Review of a minibinder against a Lactobacillaceae acetyltransferase

An isoleucine on one of the target's helices stands out at this site, a branched, greasy side chain with acidic residues close beside it. The target is an acetyltransferase from Lactobacillaceae, possibly a single domain of it, and the binder has 66 residues. Every structure and effect described here is computed, and real binding may differ.

Target sequence: MTFTYEPGLITYVIDGEVMAKIVFPANEDGTVWDITHTVVHSSLRGQGIANALLEEVVQLAIEADVKLKPTCVFAEKIFARTPAYQALQVTE

Starting binder: QEESFFEFLHSLSYRELLELFIIVLRELRRAKRNGKAGEEERRKLKKMAIAALKAILFYPNYSSFQ

Predicted structure:
């Protein structure tokens, strides 16, 4: 299982093909990551890959000392039921 | 050292784990103000936060009583 890491992007790659991704661009001053897209190839849905990508973003946010904004539908749903993730959520 | 910390986390309830996680995150924010002098403290606190988070996410019994 291979994750590829770039600023604001984690991809799940199988045999050179991008099968899932999570997109989380930073705001202007780098204090907040906005989770805008979570995409999983239809053949891989139901295997917890979106959850694994989100968990990785949360761990990276702790390491980077940044807050998270769960904008995409998947992230919003998971944050709503996960108090630990809410502790990292940016407050306006 | 790390093994005793994981054993300590295992002894906590879900609510206690969540409280610990929140406290550690607050301490991380405080330690950030110490700049370079606080780097080792921040490293330790980040490890603690991640360990607590994992214990929360994989807590087997507490969530079933929600």
């Amino acid at each position: 299982m291979t994750f590829t890491y770039e600023p604001g992007l984690i991809t799940y790659v199988i045999d050179g093909e991008v099968m899932a991704k999570i997109v989380f661009p930073a705001n202007e001053d780098g204090t907040v990551w906005d989770i805008t897209h979570t995409v999983v190839h239809s053949s891989l849905r139901g295997q917890g890959i979106a959850n694994a990508l989100l968990e990785e973003v949360v761990q990276l946010a702790i390491e980077a000392d940044v807050k998270l904004k769960p904008t995409c539908v998947f992230a919003e749903k998971i944050f709503a039921r996960t108090p630990a993730y809410q502790a990292l959520q940016v407050t306006e | 050292q790390e093994e005793s910390f994981f054993e300590f986390l295992h002894s906590l309830s879900y609510r206690e784990l969540l409280e610990l996680f929140i406290i550690v995150l607050r301490e991380l924010r405080r330690a950030k103000r110490n700049g370079k002098a606080g780097e080792e403290e921040r490293r330790k606190l980040k490890k603690m936060a991640i360990a607590a988070l994992k214990a929360i996410l994989f807590y087997p019994n507490y969530s079933s009583f929600q």

That isoleucine is the target's I62, followed by E63, D65 and K67, with a largely nonpolar stretch from P83 to L88 nearby. The binder meets this surface with its second and third helices. Swaps are always on the binder, and each trial is compared with the baseline, the best design so far.

Trial 1 makes L25F and K46R, and the variant is predicted to be a much weaker binder. L25, on the second helix, rests against the target's A87 and L88, while K46, on the third, lies along the target's E63 and hydrogen bonds to its backbone. The variant has no reliable placement on the target. Both replacements keep their chemical class but add bulk, so crowding at either position is plausible.

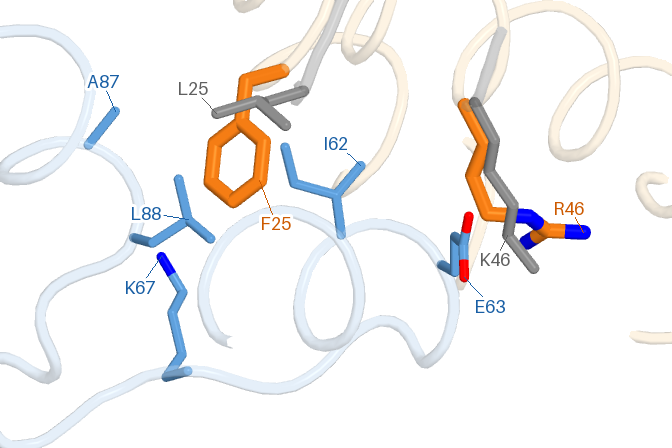
K46R and L25F near the target's I62, E63, K67, A87 and L88, with old side chains gray, new ones orange and target residues blue. Only one of the repeated predictions is pictured each time, with dashes for its possible hydrogen bonds; only those that persist from model to model count as bonds in the text.

Trial 2 pairs S11T with R29D, and the modeled complex suggests tighter binding. On the second helix, R29 holds a positive charge close to the target's K67, and aspartate turns that repulsion into a salt bridge. This is the likely source of the gain, since position 11 has no steady target contact, though the swaps are not tested apart. Both enter the baseline, where the binder's K46 also touches the target's I62 and forms a salt bridge with D65.

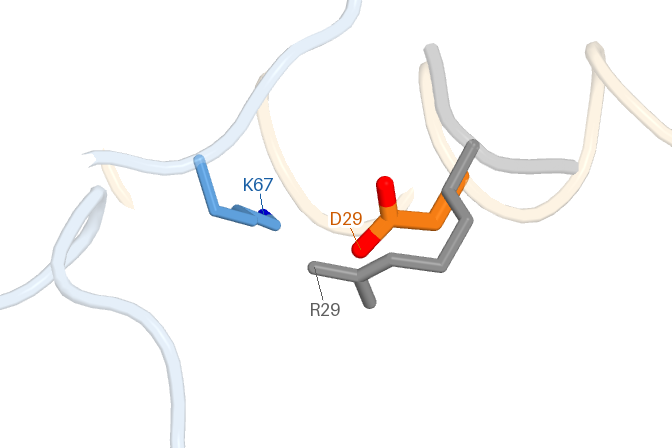
R29D beside the target's K67.

In trial 3, K46N and I56W make for a far worse predicted binder. Asparagine still touches the target's I62 but, being short and neutral, loses the E63 contacts and the D65 salt bridge. On the third helix, W56 spreads from the target's A84 onto T82 and P83. That wider contact either fails to repay the lost lysine or is itself a poor fit.

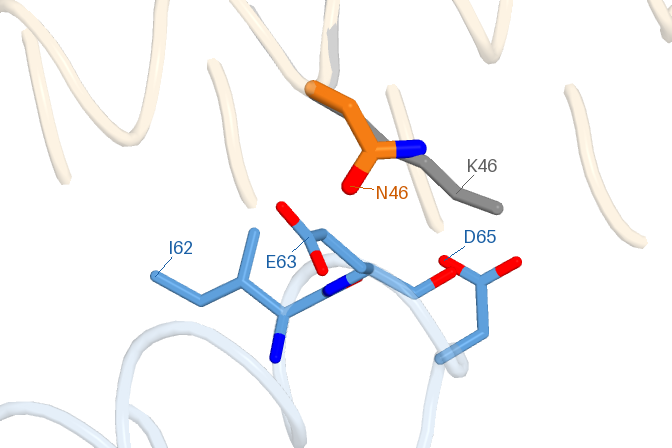
K46N with the target's I62, E63 and D65.

Trial 4 tries L18V with K46H, and one would expect much weaker binding. L18, on the second helix, covers the target's P83 and A84, and the variant finds no convincing pose. Valine may be too short for that patch, and histidine lacks lysine's reach and dependable charge.

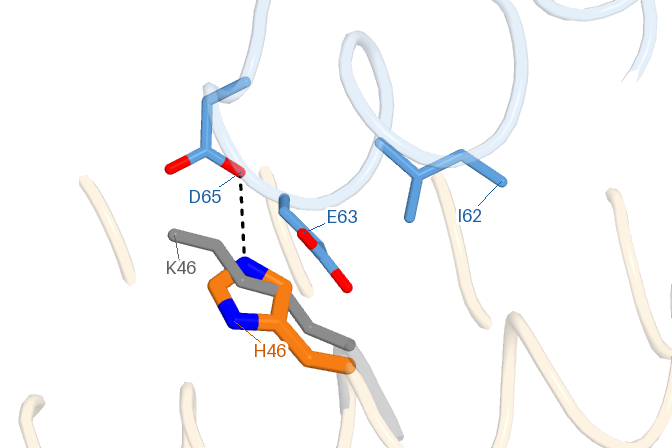
K46H near the target's I62, E63 and D65.

Trial 5 brings Y62N and S63G, a form predicted to perform on a par with the baseline. These binder loop positions make no steady target contact before or after, which fits the indifference. Neither swap is kept.

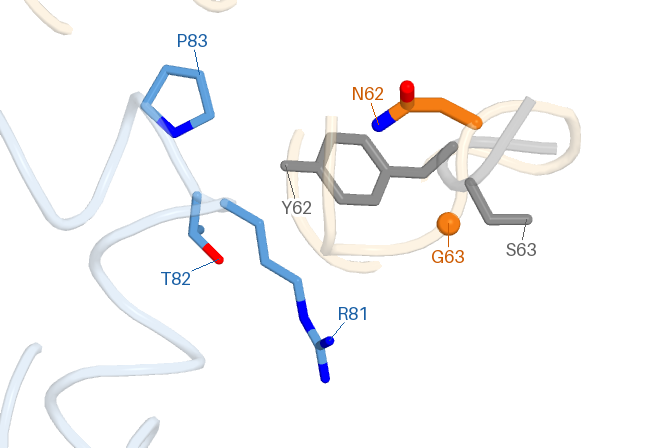
The binder's Y62N and S63G, with the target's R81, T82 and P83.

The trial 6 variant carries K46F and F58Q and is predicted to be by far the weaker binder. Its position on the target is uncertain. Phenylalanine offers neither the hydrogen bond nor the charge that K46 presents to the target's E63 and D65. The binder's F58 only grazes the target's E55, so the lysine is the likelier loss.

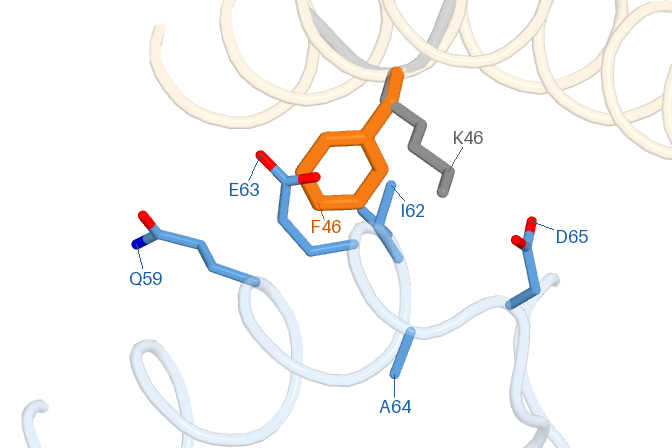
K46F laid onto the baseline pose, near the target's Q59, I62, E63, A64 and D65.

For F21L and I56E in trial 7, the modeling suggests greatly loosened binding. F21, on the second helix, spans the target's I62 and A84, and I56 also meets A84. No dependable pose emerges. Leucine shrinks the nonpolar cover while glutamate brings a charge to the same patch, and either could be costly.

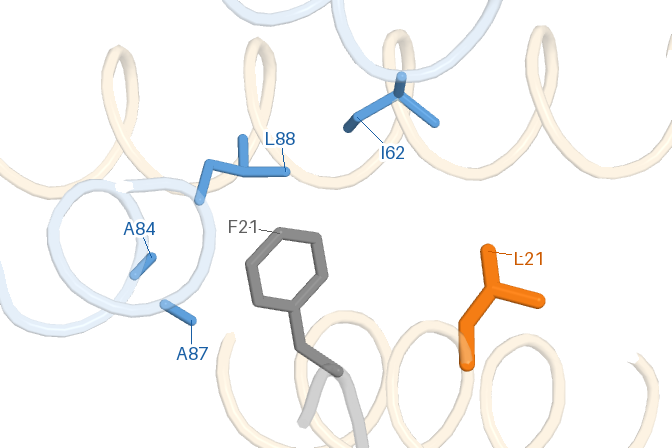
F21L laid onto the baseline pose, among the target's I62, A84, A87 and L88.

In trial 8, E7R and F65M make for an essentially unchanged binder in the prediction. Neither the first-helix position nor the binder loop position steadily touches the target, so even a charge reversal seems to pass unnoticed. The baseline stays.

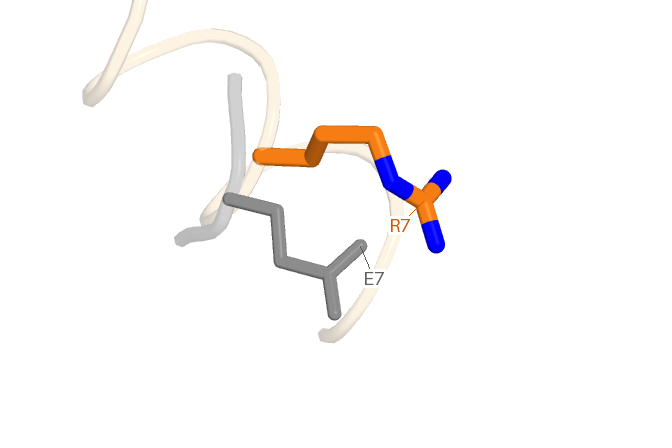
E7R, with no target residue close enough to draw.

Trial 9 combines L57I and Y62F, and one would expect binding about as tight as the baseline's. L57, on the third helix, lies against the target's E55 and Y85, whereas isoleucine keeps only E55. The binder's position 62 stays out of steady contact. The touch from position 57 to Y85 appears dispensable, but the swaps are not kept.

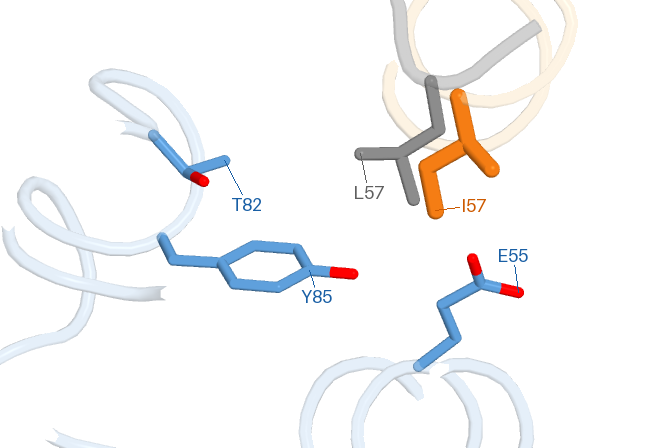
L57I near the target's E55, T82 and Y85.

With L18R and I50T, the trial 10 form is predicted to perform far worse than the baseline. L18 covers the target's P83 and A84, and I50, on the third helix, sits against its Q59, I62 and E63. The variant cannot be placed with confidence. Both swaps put polar groups where hydrocarbon met the target, probably weakening the nonpolar fit.

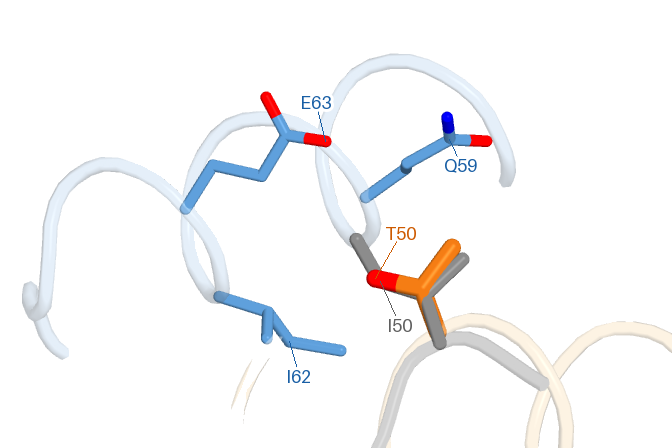
I50T beside the target's Q59, I62 and E63.

Trial 11 makes L25I and S63G, and the variant is predicted to be neither stronger nor weaker. I25 keeps the target's L88 but gives up A87, and the binder's position 63 again has no steady contact. A nonpolar side chain of leucine's size appears sufficient at 25. The baseline is unchanged.

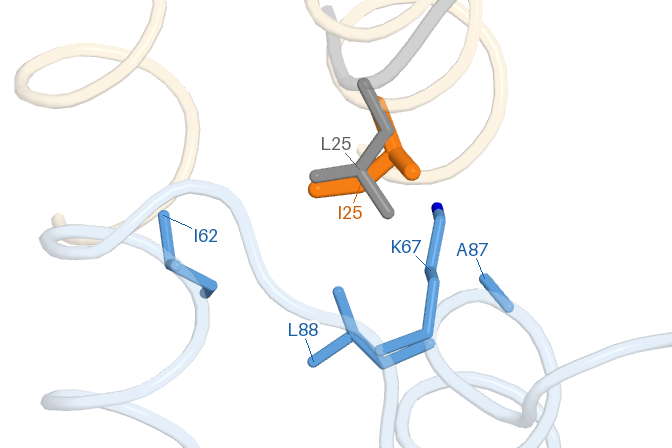
L25I among the target's I62, K67, A87 and L88.

Trial 12 introduces L25A and K46S, which the modeling suggests loosen binding sharply. No trustworthy pose remains. Alanine probably falls short of the target's A87 and L88, and serine can hardly stand in for lysine across I62, E63 and D65. Their shares of the loss cannot be separated.

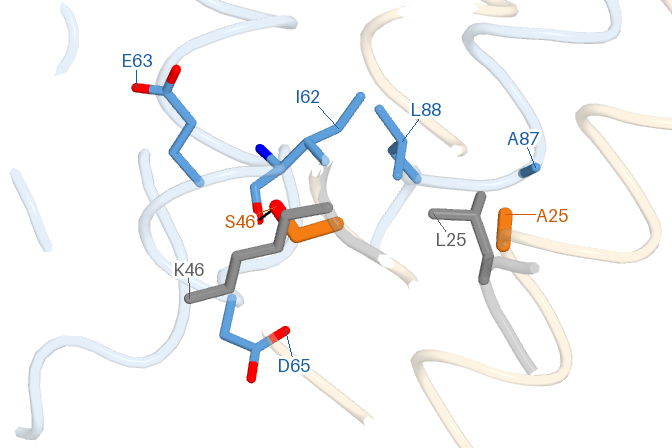
K46S and L25A with the target's I62, E63, D65, A87 and L88.

In trial 13, K46Y and I50H make for a much worse predicted binder. The original residues sit one helical turn apart, both against the target's I62 and E63, and the variant has no settled placement. Two rigid rings may fit poorly there, and the positive charge facing D65 is gone.

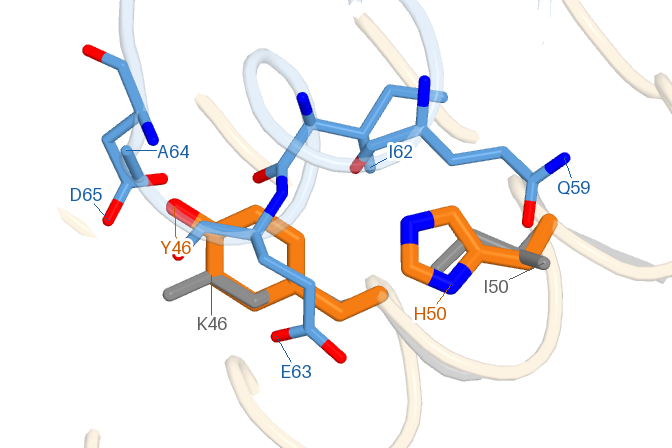
K46Y and I50H laid onto the baseline pose, near the target's Q59, I62, E63, A64 and D65.

Trial 14 joins L25I to G38T, and one would expect tighter binding than the baseline's. I25 again touches the target's L88 without A87, and position 38, in a binder loop, has no steady target contact as either residue. The contacts do not explain the gain. The level result of trial 11 hints that G38T or the combination matters, but G38T is not tested alone. Both swaps enter the baseline.

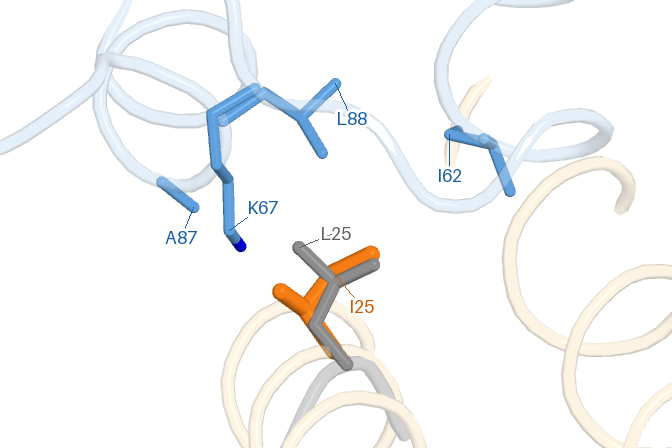
L25I with the target's I62, K67, A87 and L88.

Trial 15 tests A49E with F58H, a form predicted to perform far below the baseline. A49, on the third helix, sits against the target's I62, while the binder's F58 has no steady contact. The pose becomes unreliable. A larger, charged residue pressed toward I62 and near the acidic E63 is the more plausible cause.

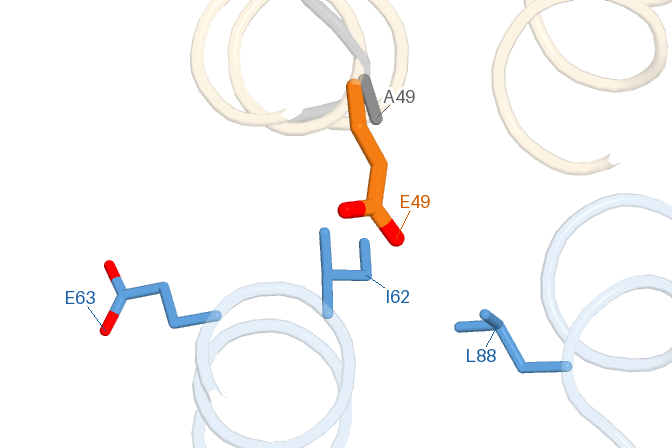
A49E laid onto the baseline pose, near the target's I62, E63 and L88.

The trial 16 variant carries D29I and R42K and is predicted to be much the weaker binder, with no secure pose. Isoleucine cannot keep D29's salt bridge to the target's K67, while R42, on the third helix, only brushes the target's D65 and its replacement stays positive. That points toward position 29, though the starting design docks without this bridge, so its loss may not be the whole explanation.

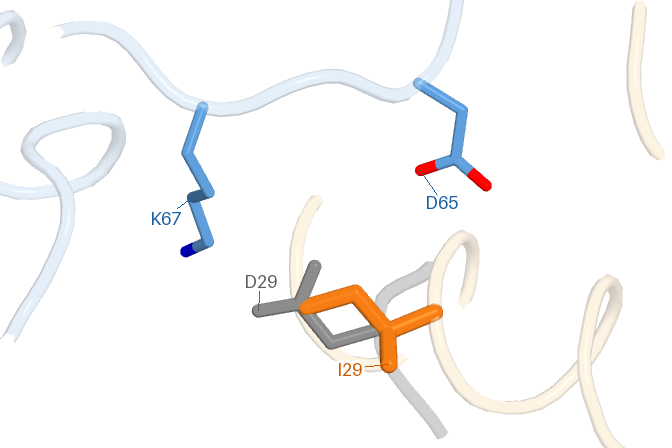
D29I near the target's D65 and K67.

For N34T and Y59L in trial 17, the modeled complex suggests little change in binding. Neither binder position, on the second helix and in a loop respectively, steadily touches the target. Elsewhere, A49 loses contact with the target's I62 and I56 with its A84, at no evident cost. The swaps are not kept.

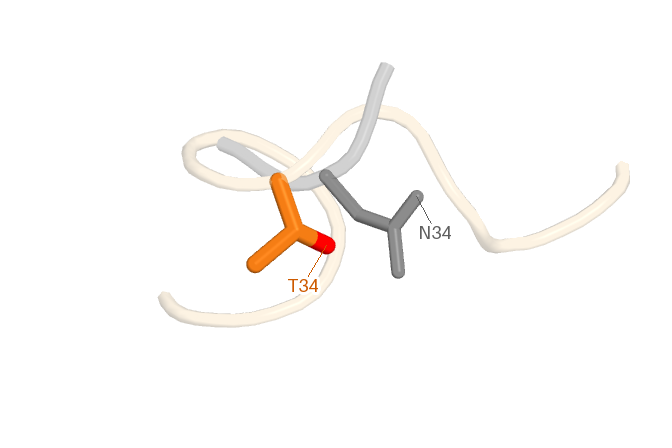
N34T, with no target residue near enough to draw.

In trial 18, F21V and D29Q make for a far worse binder in the prediction. F21 in this baseline spans the target's I62, A84 and A87, and D29 pairs with its K67. The variant has no credible pose. Valine likely leaves much of the nonpolar patch uncovered, and glutamine can hydrogen bond but has no charge to offer K67.

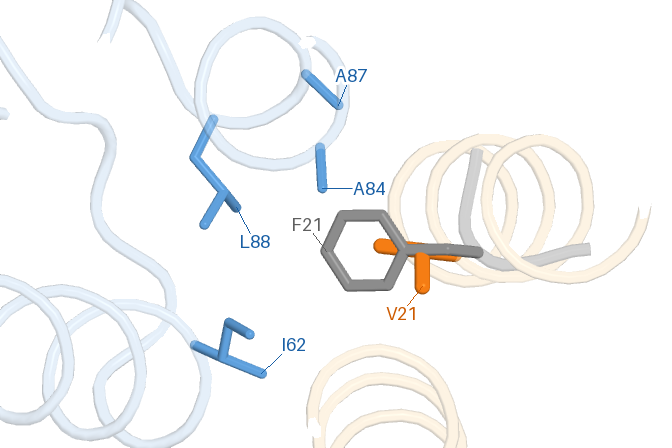
F21V laid onto the baseline pose, among the target's I62, A84, A87 and L88.

The best design overall comes from trial 14 and carries S11T, L25I, R29D and G38T. It is predicted to bind better than the starting design, with a confidently modeled interface.

Final binder: QEESFFEFLHTLSYRELLELFIIVIRELDRAKRNGKATEEERRKLKKMAIAALKAILFYPNYSSFQ

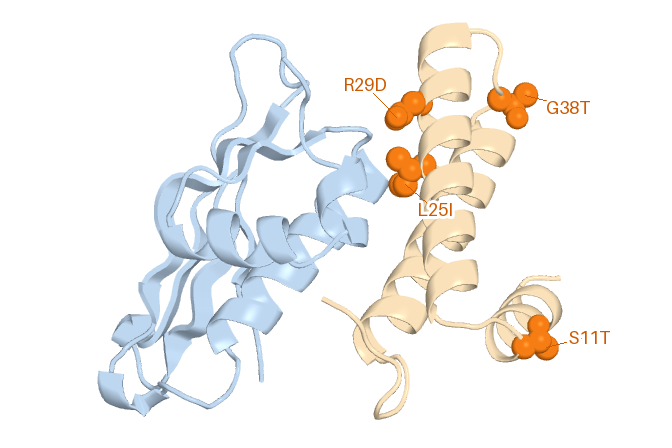
The final complex, target pale blue and binder pale orange, with side chains that differ from the start as orange spheres.

The predictions favor a nonpolar center with matched charges along its edge, though paired swaps leave each position's share inferred. On the binder's second helix, that means leucine at 18 against the target's P83 and A84, a large ring at 21 across I62, A84 and A87, and leucine or isoleucine at 25 against L88. On the third helix, it means a small A49 and a nonpolar I50 at the target's I62, with L53, I56 and L57 covering Y85, A84 and E55. Position 57 also accepts isoleucine.

At the edge, the predictions favor an acid at 29 facing the target's K67, and lysine at 46 reaching the E63 backbone and D65. Every variant that replaces K46, even with arginine, fares far worse. The binder's K32 also meets D65 but is untested. The changes to avoid are shrinking the central side chains, adding polar or charged groups among them, and placing a positive charge opposite K67.